# A nanobody against a thioredoxin-like fold

The binder covered a surface made mostly of loops, where a stretch rich in threonine and proline lay beside hydrophobic side chains, an accessible run of backbone and a few glutamates. That surface belonged to a thioredoxin-like fold domain-containing protein from Candidatus Marsarchaeota G2 archaeon BE_D.

The target sequence: MVASNGAKLYYFGIPSGYEFRSLLDDIVDVSKNTTRLPEEVRAQIRGIGDPVHIKVFVTPTCPYCPRAVRTAHQFALENPNIRADMIEALEFPELAQQYNVMAVPKVVINESTEFEGALPENVFAESVVSALS

The starting nanobody: QVQLQESGGGLVQPGGSLRLSCAASGSTSSIHDMGWYRQVPGKERELVATIFDDGDTRFADSARGRFTISRGNAKNTVYLQMNNLKPEDTAVYYCWSLIDGPIFRMTWGQGTQVTVSS

Predicted starting complex, target first:
Amino acid sequence: MVASNGAKLYYFGIPSGYEFRSLLDDIVDVSKNTTRLPEEVRAQIRGIGDPVHIKVFVTPTCPYCPRAVRTAHQFALENPNIRADMIEALEFPELAQQYNVMAVPKVVINESTEFEGALPENVFAESVVSALS
Amino acid sequence: QVQLQESGGGLVQPGGSLRLSCAASGSTSSIHDMGWYRQVPGKERELVATIFDDGDTRFADSARGRFTISRGNAKNTVYLQMNNLKPEDTAVYYCWSLIDGPIFRMTWGQGTQVTVSS
Repeated sequence: MVASNGAKLYYFGIPSGYEFRSLLDDIVDVSKNTTRLPEEVRAQIRGIGDPVHIKVFVTPTCPYCPRAVRTAHQFALENPNIRADMIEALEFPELAQQYNVMAVPKVVINESTEFEGALPENVFAESVVSALS
Repeated sequence: QVQLQESGGGLVQPGGSLRLSCAASGSTSSIHDMGWYRQVPGKERELVATIFDDGDTRFADSARGRFTISRGNAKNTVYLQMNNLKPEDTAVYYCWSLIDGPIFRMTWGQGTQVTVSS
């Protein structure tokens, strides 16, 4: 999905199971051209001038995964320098192997920073900033 | 802590069948999705079949129509029925499981050798 403001939200694989809610919430945010991120997180993310590519690996039955996907997609809505991809690991096993996905959700930022789990928005944002150092 | 133990591998002629079994022990209440992957030495792993916690199944293209996957009643055992085996199916087969905790973490067994030889 590419929003009318140029924001880059992508889904690799069908957003099924728990990810269907992620799709619905993304549509609402895009149509309103706003996110539900805390203001301090929005300000931090909007301040990033460098290109950022966030990959979030998921499976359909993972109840923890939507939080990571939604945070990443909201970052992409707030800043056109950020691209955020949901990647369904079982549909794309070669990608999952390339990034050594041993757990979901797994987040990879700019090929350099990675973490497992659905971190709070502020901690996720700090990881994005760390990937640019 | 979940341990997975595969069994049922062996030598079979082309066109034959094998049934692989995988038994889980330990903290089995945390077991969620299960499945099988295989690996030929020197090559990357191939996901062969998945059975999701809700019972839905998924297969690699190479396995579709020839393999079936099922679980035992307690969901602690998974089976892979392999029919019409081909030499290309020769590999070490690993059972895997997603373990529910604060995230889904994958674990797998020690593997069982399947050899399809004319």

Residues were numbered sequentially along each chain, without an antibody numbering scheme. All structures and outcomes were computed, and none was checked by experiment. Each trial was built on and compared with the reference, the best design up to that point.

## 1. Thr50 and Phe104

We began with Thr50 to Lys and Phe104 to Trp, a pair far inferior by the score. In CDR3, Phe104 had rested against target residues Thr61 through Tyr64 and shared a backbone hydrogen bond with target Val104. CDR2's Thr50 had grazed target Leu90. No reliable pose remained, perhaps because of the larger ring, the new charge or both.

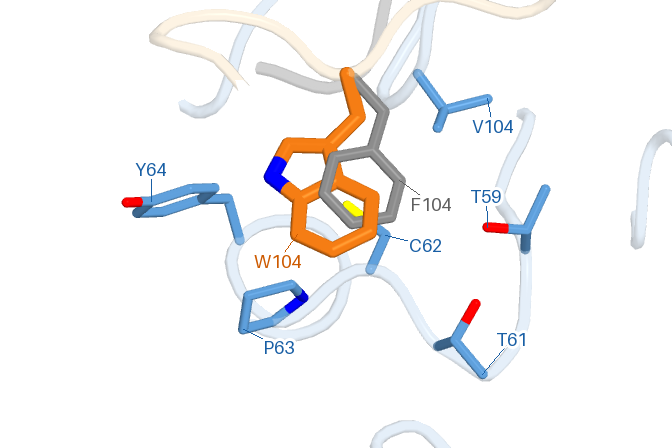
Phe104 to Trp near target Cys62, Tyr64 and Val104, with the old side chain gray, the new one orange and target residues blue. In every panel, a dashed line is a polar contact in that particular model; a bond that most other predictions lack is treated as absent in the text.

## 2. His32

His32 to Leu, in CDR1, was expected to hurt badly. The histidine had only brushed target Thr61, yet the variant could not be placed with confidence. Leucine offered no partner for a threonine hydroxyl, which may have mattered.

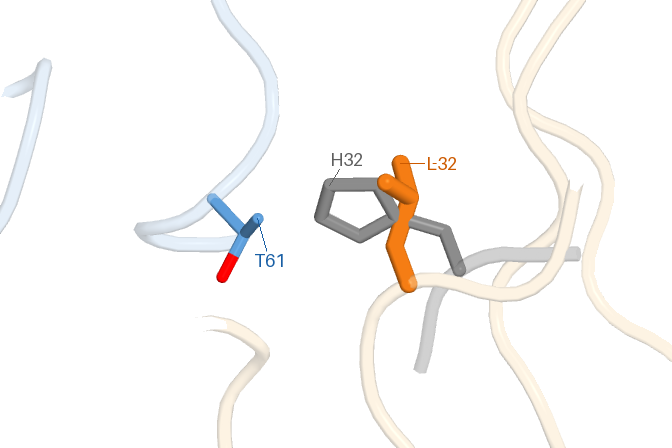
His32 to Leu beside target Thr61.

## 3. Asp100 and Met106

Asp100 to Tyr with Met106 to Ala proved far inferior by the score. These CDR3 residues had hydrogen-bonded to target Tyr64 and Met102, respectively. Alanine could in principle have kept the second bond, which joined two backbones, but the pose became uncertain and neither replacement could be singled out.

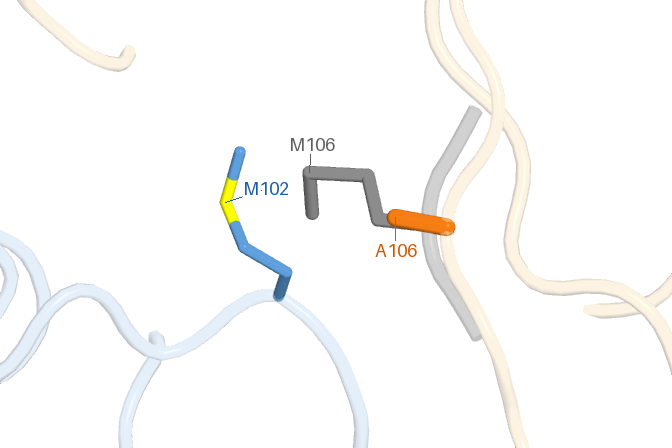
Met106 to Ala beside target Met102.

## 4. Ile103

Ile103 to Val left the score about level, and the reference stood. The shorter CDR3 side chain still leaned on target Ala103, so the missing carbon seemed dispensable. Elsewhere, binder Tyr37 met target Leu90 and Pro93, while binder Arg58 lost its salt bridge to target Glu88.

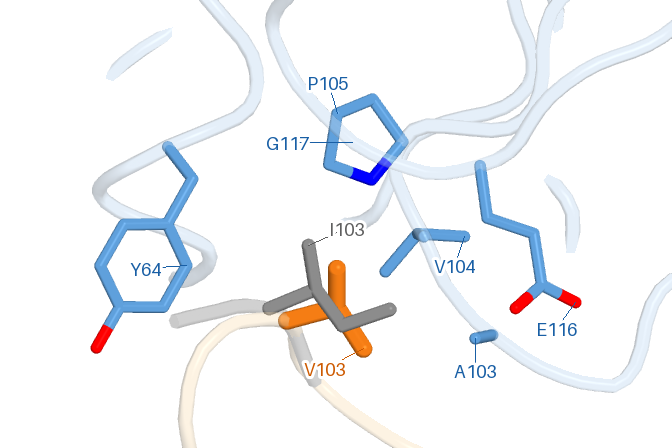
Ile103 to Val near target Ala103, Val104 and Pro105.

## 5. Leu98 and Arg105

Together, Leu98 to Arg and Arg105 to Trp were expected to hurt severely. In CDR3, Leu98 had skimmed target Thr59, while Arg105 had lain against target Ala103 and paired with target Glu116. No dependable pose emerged. Removing one charge or introducing the other could have been responsible.

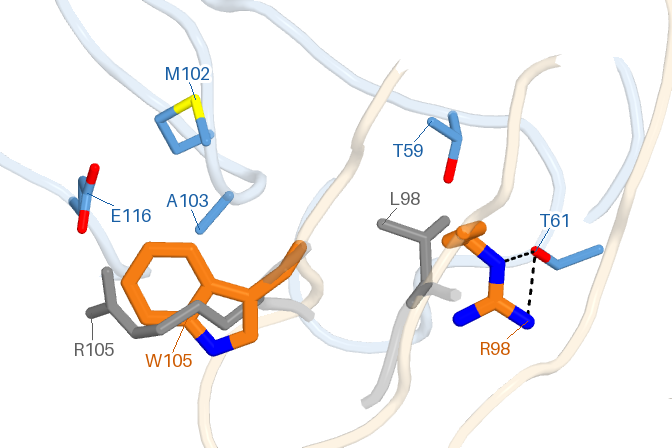
Leu98 to Arg and Arg105 to Trp near target Thr59, Ala103 and Glu116.

## 6. Arg58

With Arg58 to Ile, the design was far inferior by the score. This CDR2 arginine had formed a salt bridge with target Glu88, and without it the placement was unreliable. Yet trial 4 had lost that bridge harmlessly, so isoleucine's greasy, branched shape may also have counted.

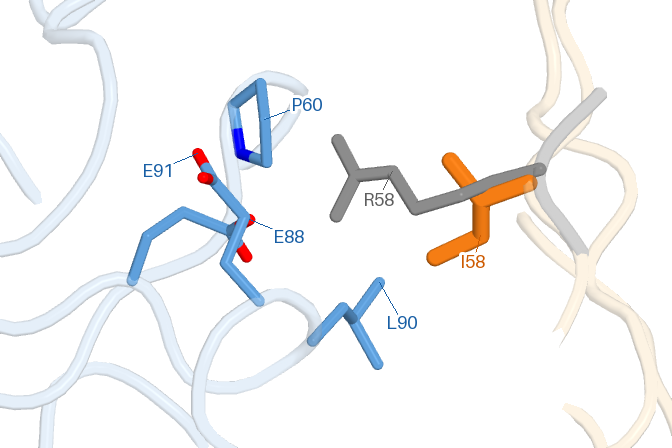
Arg58 to Ile near target Glu88, Leu90 and Glu91, with the variant laid onto the earlier design's pose.

## 7. His32

We expected His32 to Tyr to hurt greatly. The light touch on target Thr61 gave way to an unresolved pose. Taken with leucine, this suggested that bulky or hydrophobic side chains fitted poorly here.

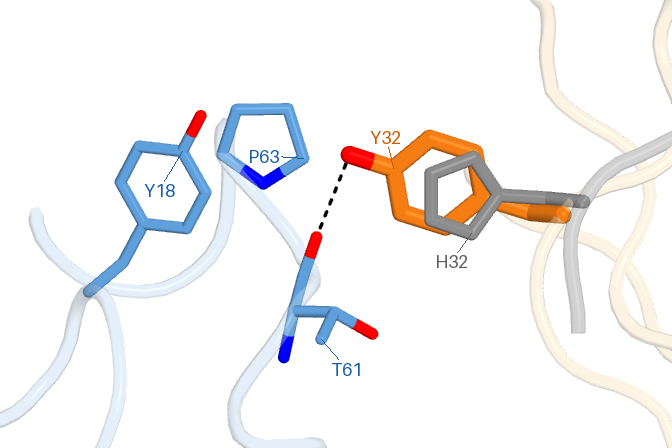
His32 to Tyr near target Tyr18, Thr61 and Pro63.

## 8. Pro102

Pro102 to Glu, in CDR3, made little difference by the score and was not kept. Both side chains merely grazed target Tyr64. Binder Gly101 lost its backbone hydrogen bond to that tyrosine, and binder Arg58 traded target Glu88 for a hydrogen bond to target Ser16. The proline appeared replaceable.

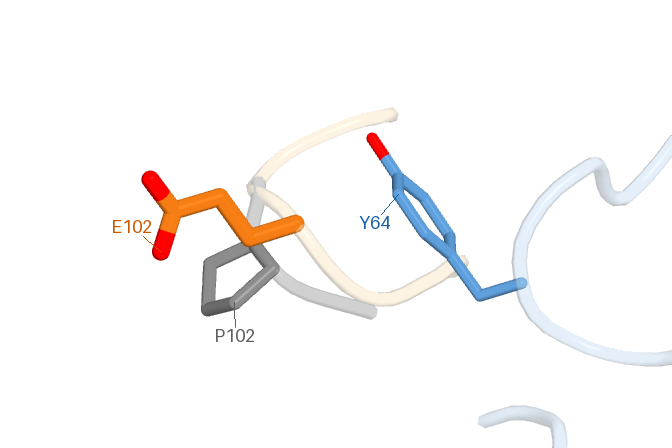
Pro102 to Glu beside target Tyr64.

## 9. Asp33 and Ile103

The combination of Asp33 to Leu and Ile103 to Arg was expected to hurt badly. CDR1's Asp33 had hydrogen-bonded to target Thr61, and Ile103 had covered target Ala103. The variant found no convincing pose, plausibly because a polar contact turned greasy, a greasy one turned charged, or both.

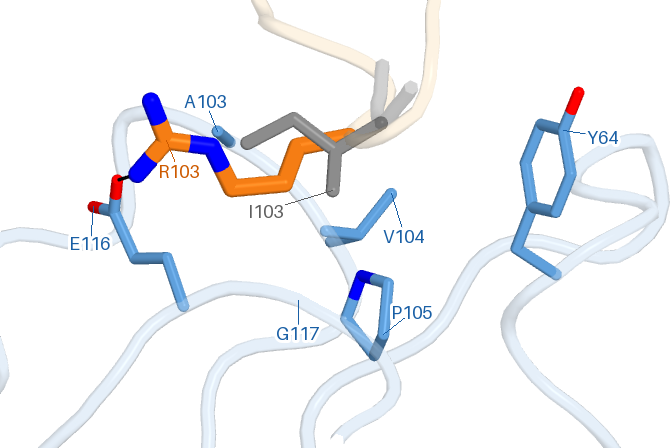
Ile103 to Arg near target Ala103, Val104 and Glu116.

## 10. Arg58 and Pro102

Arg58 to Asn with Pro102 to Trp came out inferior by the score. The short, neutral asparagine made no lasting contact where arginine had reached target Glu88. Tryptophan, despite its size, still only brushed target Tyr64. Binder Met106 gained packing on target Leu90, apparently too little to compensate.

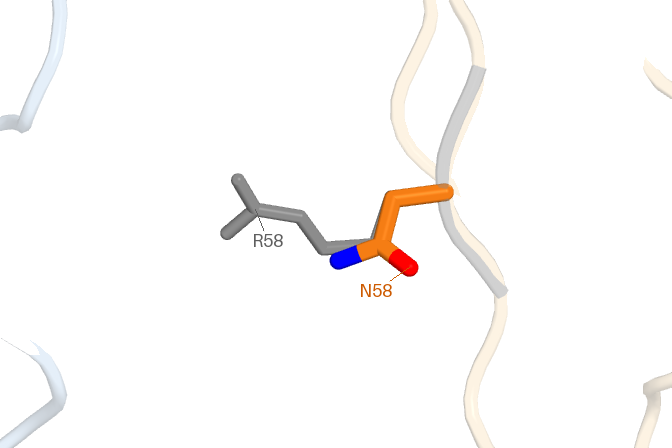
Arg58 to Asn, with the old binder laid onto the new pose and no target residue close enough to draw.

## 11. His32

His32 to Asn was far superior by the score and became the reference. Where histidine had hardly met target Thr61, asparagine formed a hydrogen bond, and binder Ile103 also gained contact with target Pro105. A compact amide, able to donate and accept, probably suited the threonine better than histidine, leucine or tyrosine had.

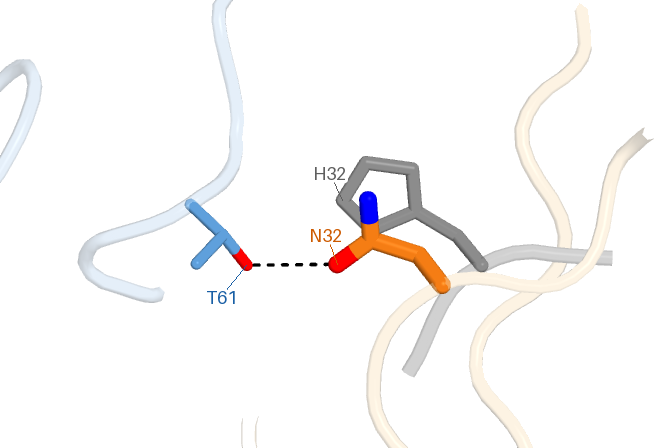
His32 to Asn beside target Thr61.

## 12. Pro102

Pro102 to Gly was expected to help, and it joined Asn32 in the reference. The contacts did not explain why: glycine still barely reached target Tyr64, binder Gly101 lost its bond to that residue, and binder Ile103 left target Pro105. Extra backbone freedom may have let CDR3 settle more comfortably.

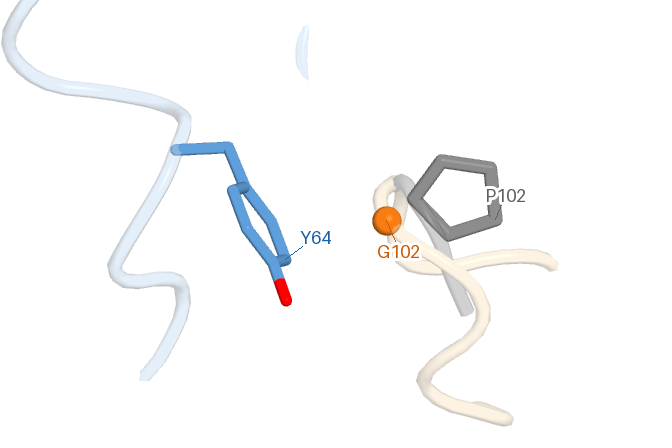
Pro102 to Gly beside target Tyr64.

## 13. Asp33

Asp33 to Glu was far inferior by the score. The hydrogen bond to target Thr61 survived, but the packing against it did not. Binder Leu47 and Phe52 also lost target Pro93 and Pro60, respectively, although binder Met106 gained packing on target Met102. The extra methylene may have nudged the surfaces out of register.

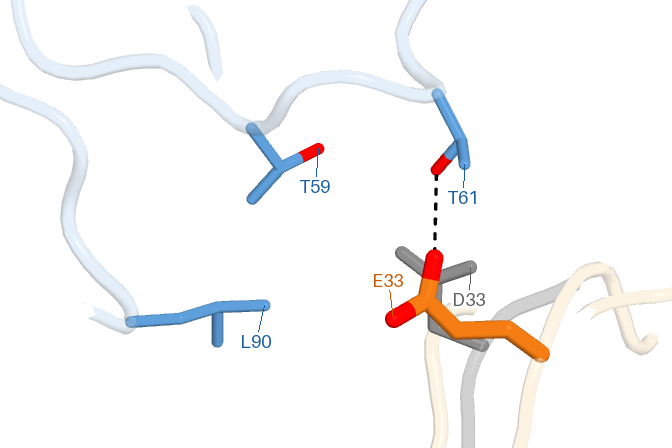
Asp33 to Glu near target Thr59, Thr61 and Leu90.

## 14. Asn32 and Arg58

Making Asn32 to Tyr and Arg58 to Gln together was expected to hurt a great deal. Tyrosine gave up the hydrogen bond to target Thr61 and held no stable contact. Glutamine only skimmed target Glu88 and Glu91, without a salt bridge. Two polar links went at once, so their costs could not be separated.

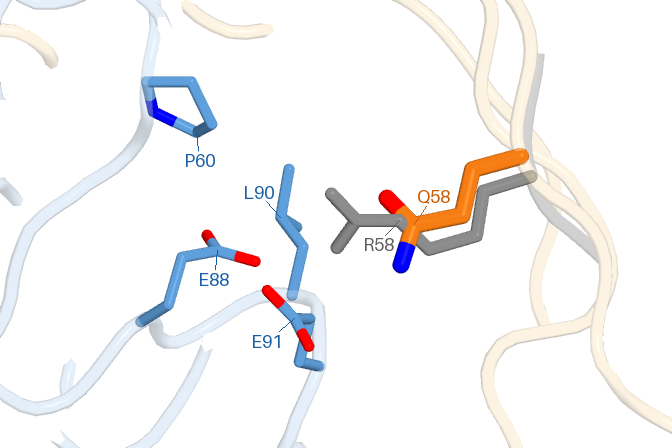
Arg58 to Gln near target Glu88, Leu90 and Glu91.

## 15. Leu98 and Phe104

Leu98 to Tyr with Phe104 to Leu was superior by the score, and both entered the reference. Leu98 had scarcely touched target Thr59, whereas Tyr98 packed against target Thr59, Leu90 and Val104. Binder Leu104 covered less than phenylalanine had, but kept target Cys62 and Val104, including the backbone bond.

Around target Thr61, binder Asn32 added a hydrogen bond to the backbone, binder Asp53 gained packing and binder Asp33 lost it. The smaller leucine may have made room for the tyrosine, though neither replacement was tested alone.

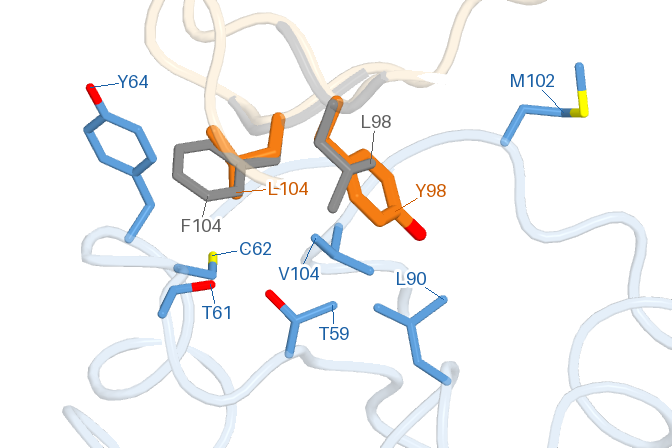
Leu98 to Tyr and Phe104 to Leu near target Thr59, Cys62, Leu90 and Val104.

## 16. Leu104

For Leu104 to Asp, the expectation was that it would hurt severely. Leucine had nestled against target Cys62 and Val104, and aspartate left no trustworthy pose. Burying a carboxylate among nonpolar groups was probably too costly.

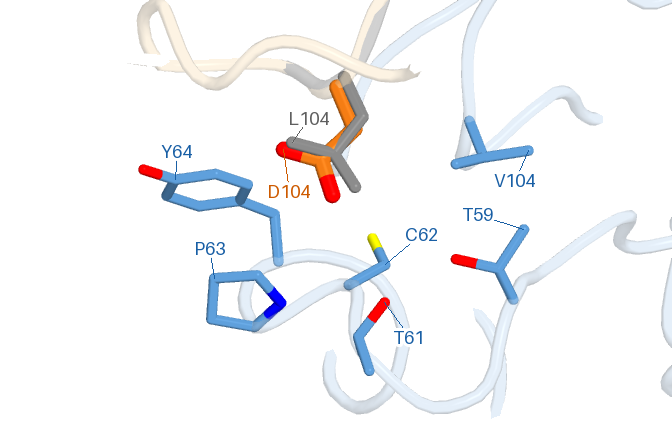
Leu104 to Asp near target Cys62, Tyr64 and Val104.

## 17. Phe52

Phe52 to Leu, in CDR2, was roughly neutral by the score, so phenylalanine stayed. Its ring had packed on target Pro60 and Leu90, while leucine only brushed those residues and target Thr61. Close packing here seemed to contribute little.

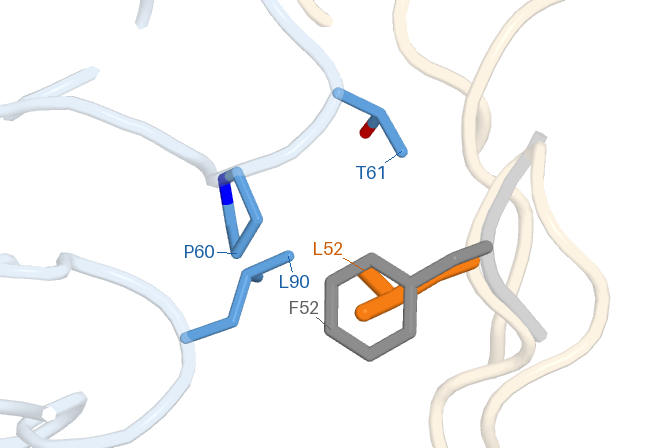
Phe52 to Leu near target Pro60, Thr61 and Leu90.

## What the predictions favored

The best design came from trial 15 and carried His32 to Asn, Leu98 to Tyr, Pro102 to Gly and Phe104 to Leu. It was far superior to the start by the score, with a confidently predicted interface.

Its sequence: QVQLQESGGGLVQPGGSLRLSCAASGSTSSINDMGWYRQVPGKERELVATIFDDGDTRFADSARGRFTISRGNAKNTVYLQMNNLKPEDTAVYYCWSYIDGGILRMTWGQGTQVTVSS

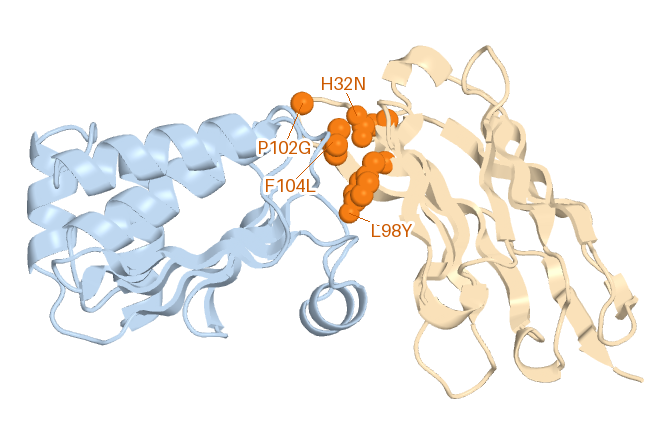
The final complex, with the target pale blue, the binder pale orange and side chains that differ from the start as orange spheres.

At target Thr61, the predictions favored short polar partners, Asn32 and Asp33 on the binder. Around target Cys62, Leu90 and Val104, they favored hydrophobic packing, best supplied by binder Tyr98 and Leu104 together. Binder residues 104 and 106 formed backbone hydrogen bonds with target Val104 and Met102, and glycine was preferred at binder position 102.

At the edges, the favored design kept binder Arg58 and Arg105 opposite target Glu88 and Glu116, and binder Asp100 against target Tyr64, although Arg105 and Asp100 were only ever changed alongside other residues. Binder positions 52 and 103 tolerated somewhat smaller hydrophobic side chains. The predictions argued against bulky or greasy residues at binder position 32, a longer acid at 33, giving up arginine at 58, and a negative charge at 104.